Engineer: The target is a DUF4314 domain-containing protein from Streptomycetaceae: MLLARVVQTCSGHPSQWDAWTADGQYLYLRYRHGEGCVERHPGPYTDTQETWDDGLSALVVEWDDGTERGVISLEDFLTASGRPALAPGASVSVGTGLGGR

The starting nanobody, numbered sequentially, is: QVQLVESGGGLVQAGGSLRLSCAASGRTSSFRAMGWFRQAPGKEREFVAAIRLSTGRTYYADSVKGRFTISRDNAKNTVYLQMNSLKPEDTAVYYCAASNTPDDPEAEEEYVYWGQGTQVTVSS

A model of the two together, with the target as the first chain:
């Protein structure tokens, strides 16, 4: 699973990113209290709360590193997740916190 | 079509123990956390304990830490609450709940599925 675009939506407590594959699959990335999570959500993202409420999100990976940290770099997050990786030439940026709008 | 069914409530003397069970049925594959909340007469419902279903990480309200233990059996889609050293202030209706979000497992607003509740009464 290769990410073509990653936008940081929160820099700490939690650390959070919106991410997309080249074919437009949305991934939700979050790190909070030592817990990391990567989820797929269907379609072009418009509202993760709606997909959670409808039970449509799919867990890719979740882990607990035993800490209470809420700050992690994207590189360390992806290494710990072990599954999504940056595609060559991926766009990585910092957003204003409006993921998927 | 999701159902959560609690069992194990009852009357117990202070210092005693009870074990609650919550069996989930239906479309449960989206569940990220299951937990217990309680509501005493005249009070707001409050968080008791939760467990992250994928990792087994547990969460407890300060008032129950060291006395209550949440556990899970993922094969049976069931969570348990072992309640030890019970006090009269633990008297409440205990609700099982399930959440689809990976976010705060202590936050009541994250839970979308709820059981009917089971009464726990602790006499002095």
């Amino acid at each position: 699973m290769l990410l073509a675009r990653v936008v940081q939506t929160c820099s700490g407590h939690p650390s959070q990113w919106d991410a997309w594959t080249a074919d437009g699959q949305y991934l939700y990335l979050r790190y909070r209290h030592g817990e990391g999570c990567v989820e797929r959500h269907p379609g072009p993202y418009t509202d993760t709360q709606e997909t959670w409420d409808d039970g449509l999100s799919a867990l890719v990976v979740e882990w607990d590193d035993g800490t209470e940290r809420g700050v992690i770099s994207l590189e360390d997050f992806l290494t710990a997740s072990g599954r999504p990786a940056l595609a060559p030439g991926a766009s990585v940026s910092v957003g204003t916190g409006l993921g998927g709008r | 079509q999701v159902q959560l069914v609690e069992s194990g409530g009852g009357l117990v003397q202070a210092g005693g123990s009870l074990r609650l069970s919550c069996a989930a049925s239906g479309r449960t594959s989206s569940f990220r956390a299951m937990g217990w909340f309680r509501q005493a007469p005249g009070k707001e419902r409050e968080f008791v304990a939760a467990i992250r279903l994928s990792t087994g990480r547990t969460y407890y309200a300060d008032s129950v830490k060291g006395r209550f233990t949440i556990s899970r059996d993922n094969a049976k889609n069931t969570v348990y609450l072992q309640m030890n050293s019970l006090k009269p202030e633990d008297t409440a209706v205990y609700y099982c709940a399930a959440s689809n979000t990976p976010d705060d497992p202590e936050a009541e607003e994250e839970y979308v599925y709820w059981g009917q509740g089971t009464q726990v009464t602790v006499s002095s």

Analyst: All structures and outcomes here are model predictions, untested by experiment.

Engineer: What do R57Y in CDR2 and D104Y in CDR3 do?

Analyst: Predicted binding is much weaker, with no reliable placement. Binder R57 forms salt bridges with target E35, D64 and E68, and binder D104 with target R32. Neutral tyrosines can replace neither charge.

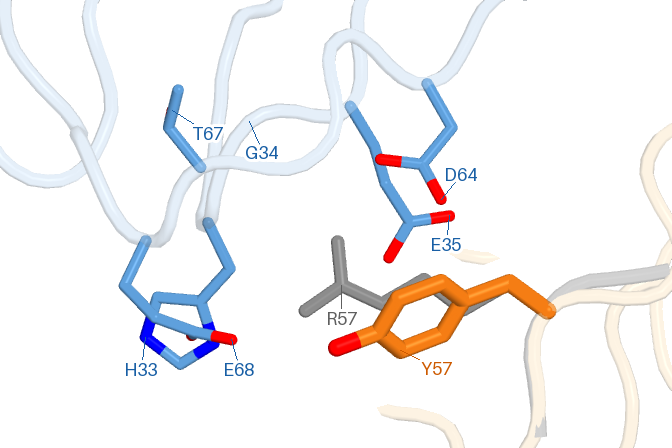
R57Y on the earlier pose near target E35, D64 and E68, with the old side chain gray, the new orange and target residues blue. In every panel, a dashed line is a polar contact in that particular model; the text counts only contacts that most of the models share.

Engineer: How about S30L in CDR1 with N100D in CDR3?

Analyst: The pair badly underperforms in silico, leaving the pose uncertain. Binder S30 touches target G55, and binder N100 hydrogen-bonds to the backbone of target W52. Leucine may crowd its site, or aspartate may repel nearby target D53 and D54.

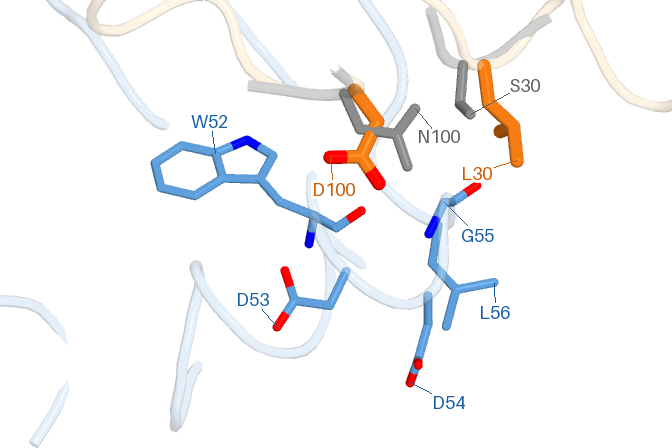
N100D and S30L on the earlier pose, beside target W52 through L56.

Engineer: And S54K with Y59L, both in CDR2?

Analyst: Predicted binding is sharply reduced, and no clear complex emerges. The original hydroxyls hydrogen-bond to target E62 and E35, respectively. Leucine cannot do that, and lysine may be too long despite its suitable charge.

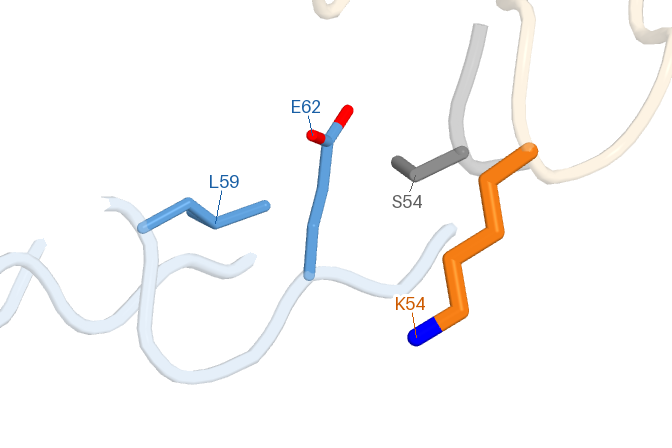
S54K near target L59 and E62.

Engineer: What about R32M in CDR1?

Analyst: It is computed to be strongly unfavorable. Binder R32 pairs with target E39 and rests against target L59. Methionine stays long but drops the charge, and the pose becomes unreliable, suggesting that the salt bridge matters.

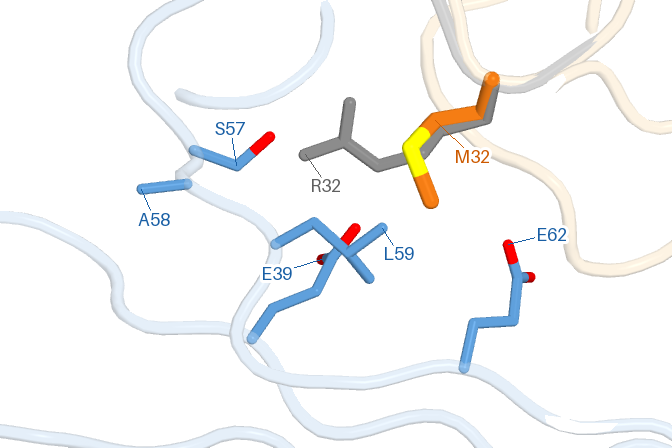
R32M on the earlier pose, near target E39 and L59.

Engineer: Suppose R52N in CDR2 comes with V112H in CDR3?

Analyst: Predicted binding is far weaker, without a dependable pose. Binder R52 bridges target E35 and E62, while binder V112 only grazes target D53. Losing those bridges is the likelier cause, though neither edit is isolated.

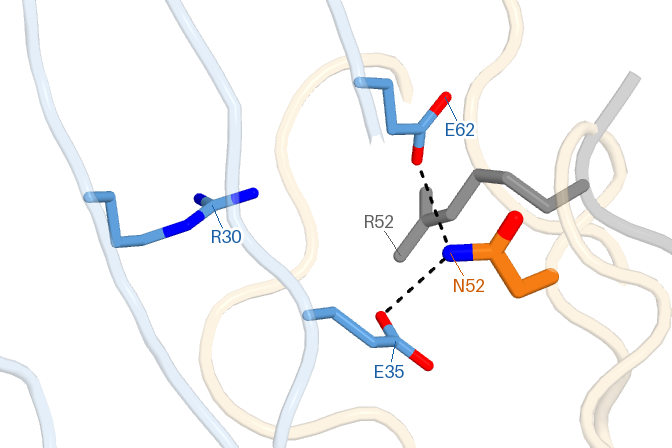
R52N near target R30, E35 and E62.

Engineer: How does S30V with D104E fare?

Analyst: This variant underperforms in silico, and its placement is uncertain. Glutamate keeps the charge that pairs with target R32 but lengthens the reach, while valine adds branching beside target G55. Either could spoil the fit.

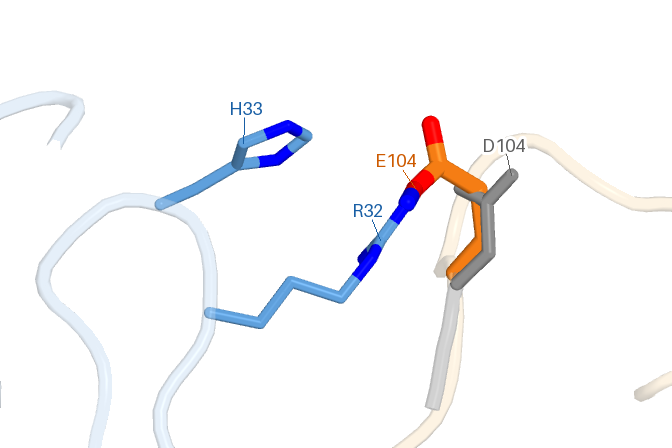
D104E near target R32 and H33.

Engineer: What happens with R52L and Y59G?

Analyst: Predicted binding is greatly reduced, with no settled pose. Both original residues engage target E35, and neither replacement offers a polar side chain, probably leaving that carboxylate short of partners.

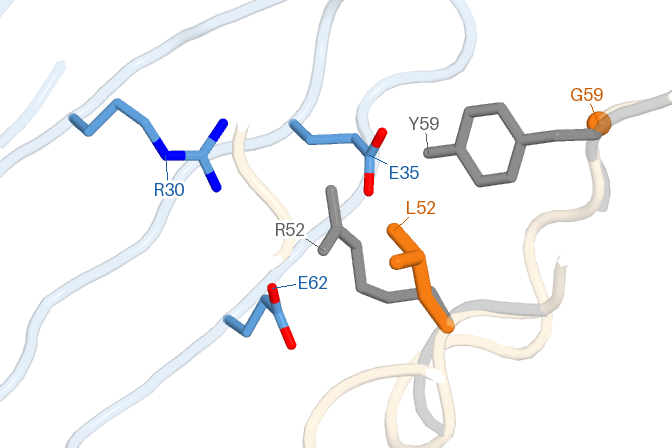
R52L and Y59G on the earlier pose, near target R30, E35 and E62.

Engineer: And P102E in CDR3?

Analyst: The edit is computed to be highly unfavorable, and docking becomes doubtful. Binder P102 nestles among target Y28, C37, E39 and W52. Glutamate plausibly loosens the loop and brings negative charge against E39.

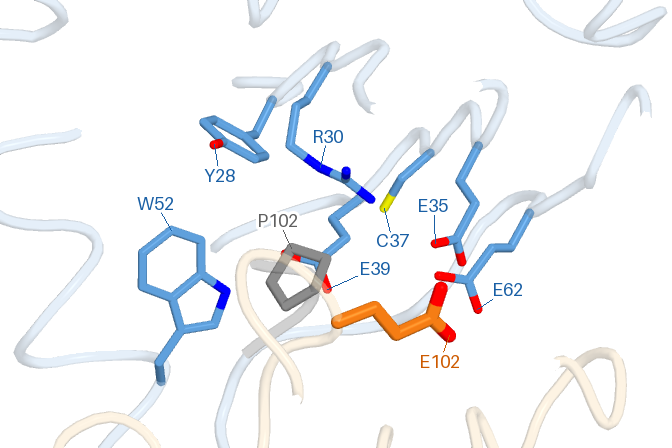
P102E on the earlier pose, among target Y28, C37, E39 and W52.

Engineer: What if R57Y is paired with D103Y in CDR3?

Analyst: Predicted binding is much weaker, with no credible placement. Binder D103 only skims target Y28, R30 and W52, whereas binder R57 again loses its acidic partners. That points toward R57Y without clearing D103Y.

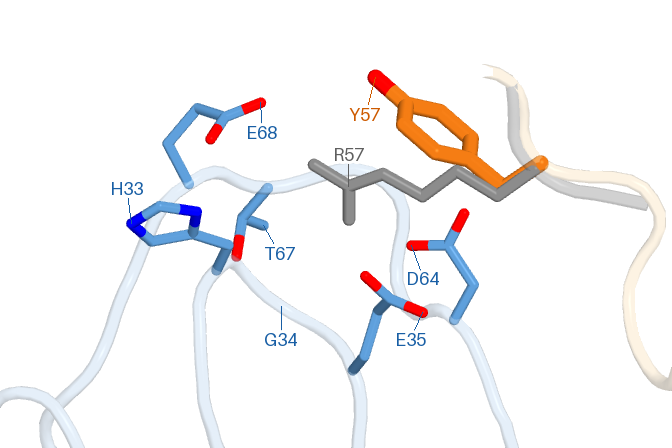
R57Y on the earlier pose, near target H33, E35, D64 and E68.

Engineer: What does N100L do alone?

Analyst: Predicted binding is reduced, and the pose is unclear. Leucine is close to asparagine in size but has no side-chain amide, so the hydrogen bond to target W52's backbone may be what is missed.

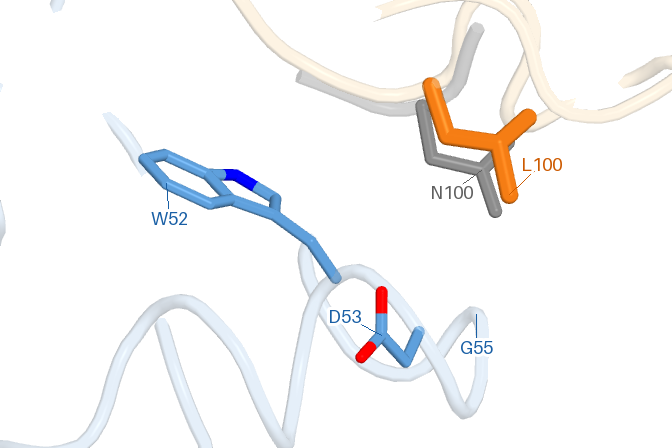
N100L near target W52, D53 and G55.

Engineer: How about S30A with E106R in CDR3?

Analyst: Predicted binding is improved, so this becomes the working design. Binder A30 still touches target G55, and position 106, previously without a steady partner, brushes target H33. Binder R52 also escapes a repulsive approach to target R30, although binder R57 loses its bridge to target E35, and binder P102 a backbone hydrogen bond. Extra positive charge may suit this acidic surface, but neither edit is isolated.

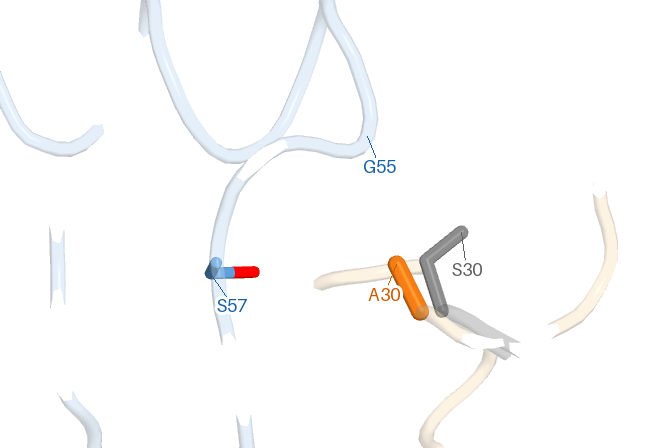
S30A near target G55 and S57.

Engineer: On that background, what about S54V and V112I?

Analyst: The variant outperforms in silico, and both edits are carried forward. Binder V54 gives up serine's hydrogen bond to target E62 but lies against both that residue and target L59. Binder I112 gains steady contact with target D53. Added packing at either site could explain the gain.

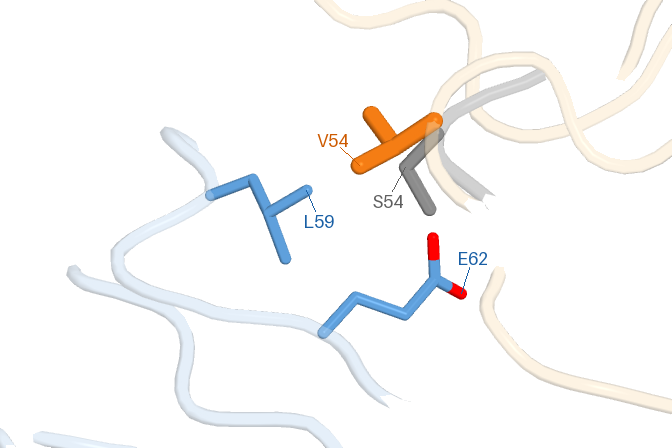
S54V near target L59 and E62.

Engineer: And V54T with R57K?

Analyst: Together they are computed to be very unfavorable, with no trustworthy pose. Threonine puts a hydroxyl beside target L59. Lysine keeps the charge but may not span target D64, E68 and the H33 backbone as arginine's broad tip does.

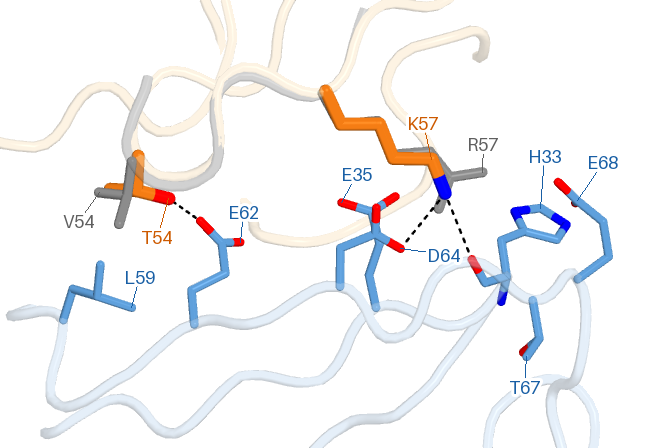
R57K and V54T near target H33, L59, E62, D64 and E68.

Engineer: What does D103F do?

Analyst: Predicted binding is much stronger, and the edit joins the working design. Binder D103 has by now formed salt bridges with target R30 and R101. Phenylalanine trades them for contact with both arginines and target W52. A flat ring can stack against such groups and is easier to bury than a carboxylate, which probably explains the gain.

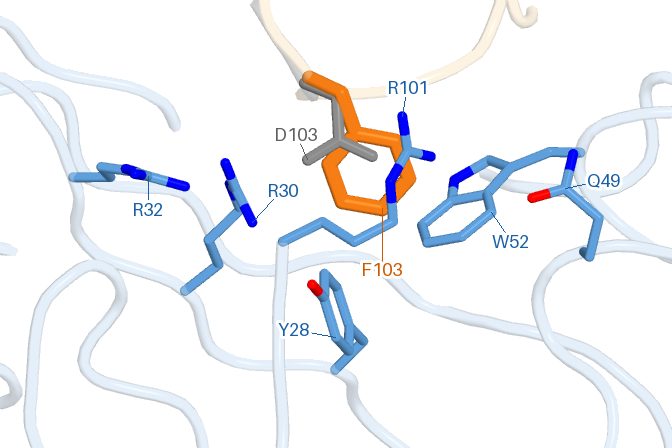
D103F near target R30, W52 and R101.

Engineer: What about R32Y with F103I?

Analyst: This pair heavily underperforms in silico, leaving placement unresolved. Tyrosine cannot keep binder R32's bridges, now to target E39 and E62, and isoleucine offers no ring to target W52 and the arginines. Either loss could be responsible.

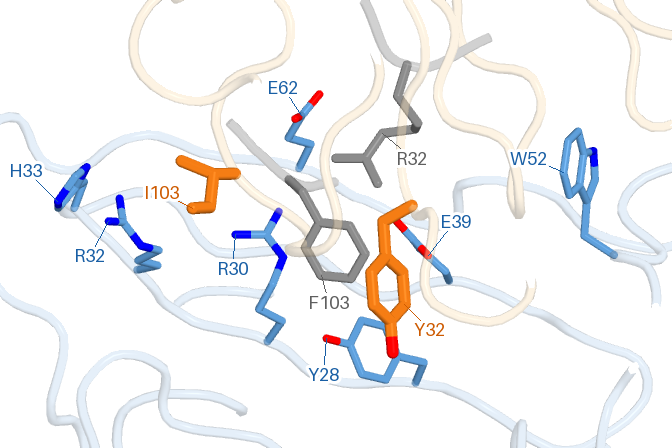
F103I and R32Y near target R30, E39, W52 and E62.

Engineer: And T101I with F103M, both in CDR3?

Analyst: Predicted binding is greatly reduced. Binder I101 touches target W52 as threonine does, but binder M103 loses W52 while keeping both arginines. Binder R52 also loses its bridge to target E62 and nears target R30. The missing ring may contribute, though T101I could too.

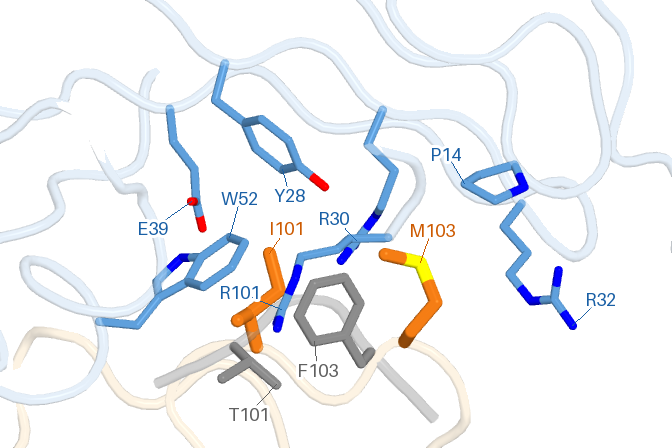
F103M and T101I near target R30, W52 and R101.

Engineer: How does V54A fare?

Analyst: Predicted binding is essentially unchanged, and the working design keeps valine. Alanine touches target E62 instead of L59, so valine's extra bulk seems dispensable.

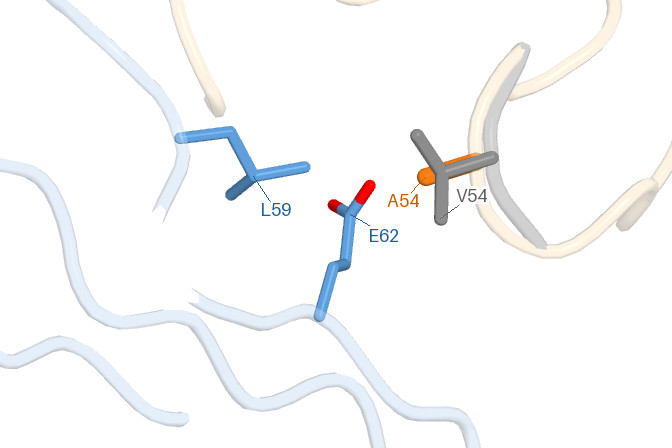
V54A near target L59 and E62.

Engineer: What about R52K with Y113W in CDR3?

Analyst: The variant is computed to be strongly unfavorable. Lysine preserves the bridges to target E35 and E62, while tryptophan loses tyrosine's faint contact with target D53 and G55. Binder I112 also slips off D53, but other contacts are gained, so these changes don't clearly explain so large a drop.

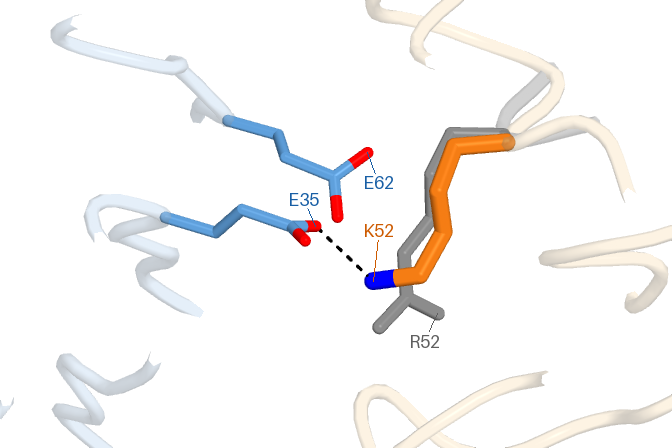
R52K near target E35 and E62.

Engineer: Which design comes out best overall?

Analyst: The one carrying S30A, S54V, D103F, E106R and V112I. Its modelled interface is confident, and predicted binding is far stronger than at the start: QVQLVESGGGLVQAGGSLRLSCAASGRTSAFRAMGWFRQAPGKEREFVAAIRLVTGRTYYADSVKGRFTISRDNAKNTVYLQMNSLKPEDTAVYYCAASNTPFDPRAEEEYIYWGQGTQVTVSS

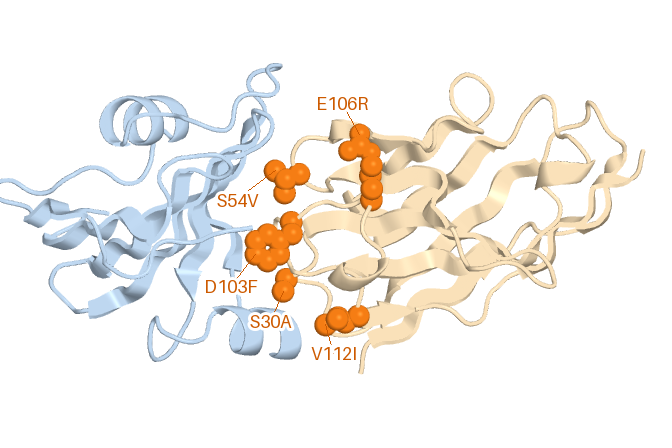
The final complex, target pale blue and binder pale orange, with changed side chains as orange spheres.

Engineer: What does this target want from a binder?

Analyst: The predictions favor arginines at binder positions 32, 52 and 57, facing target E35, E39, E62, D64 and E68, with binder Y59 hydrogen-bonding to E35. Around target W52, they favor the binder's N100 amide, P102 ring and, most clearly, phenylalanine at 103. Alanine at 30, valine or alanine at 54, arginine at 106 and isoleucine at 112 are also suitable, though their individual contributions are uncertain.

They disfavor removing the charge at binder position 32, a leucine at 100 or an acid at 102. On evidence from paired edits only, they also argue against replacing binder R52 or R57, even with lysine, enlarging position 30, or giving up the ring at 103.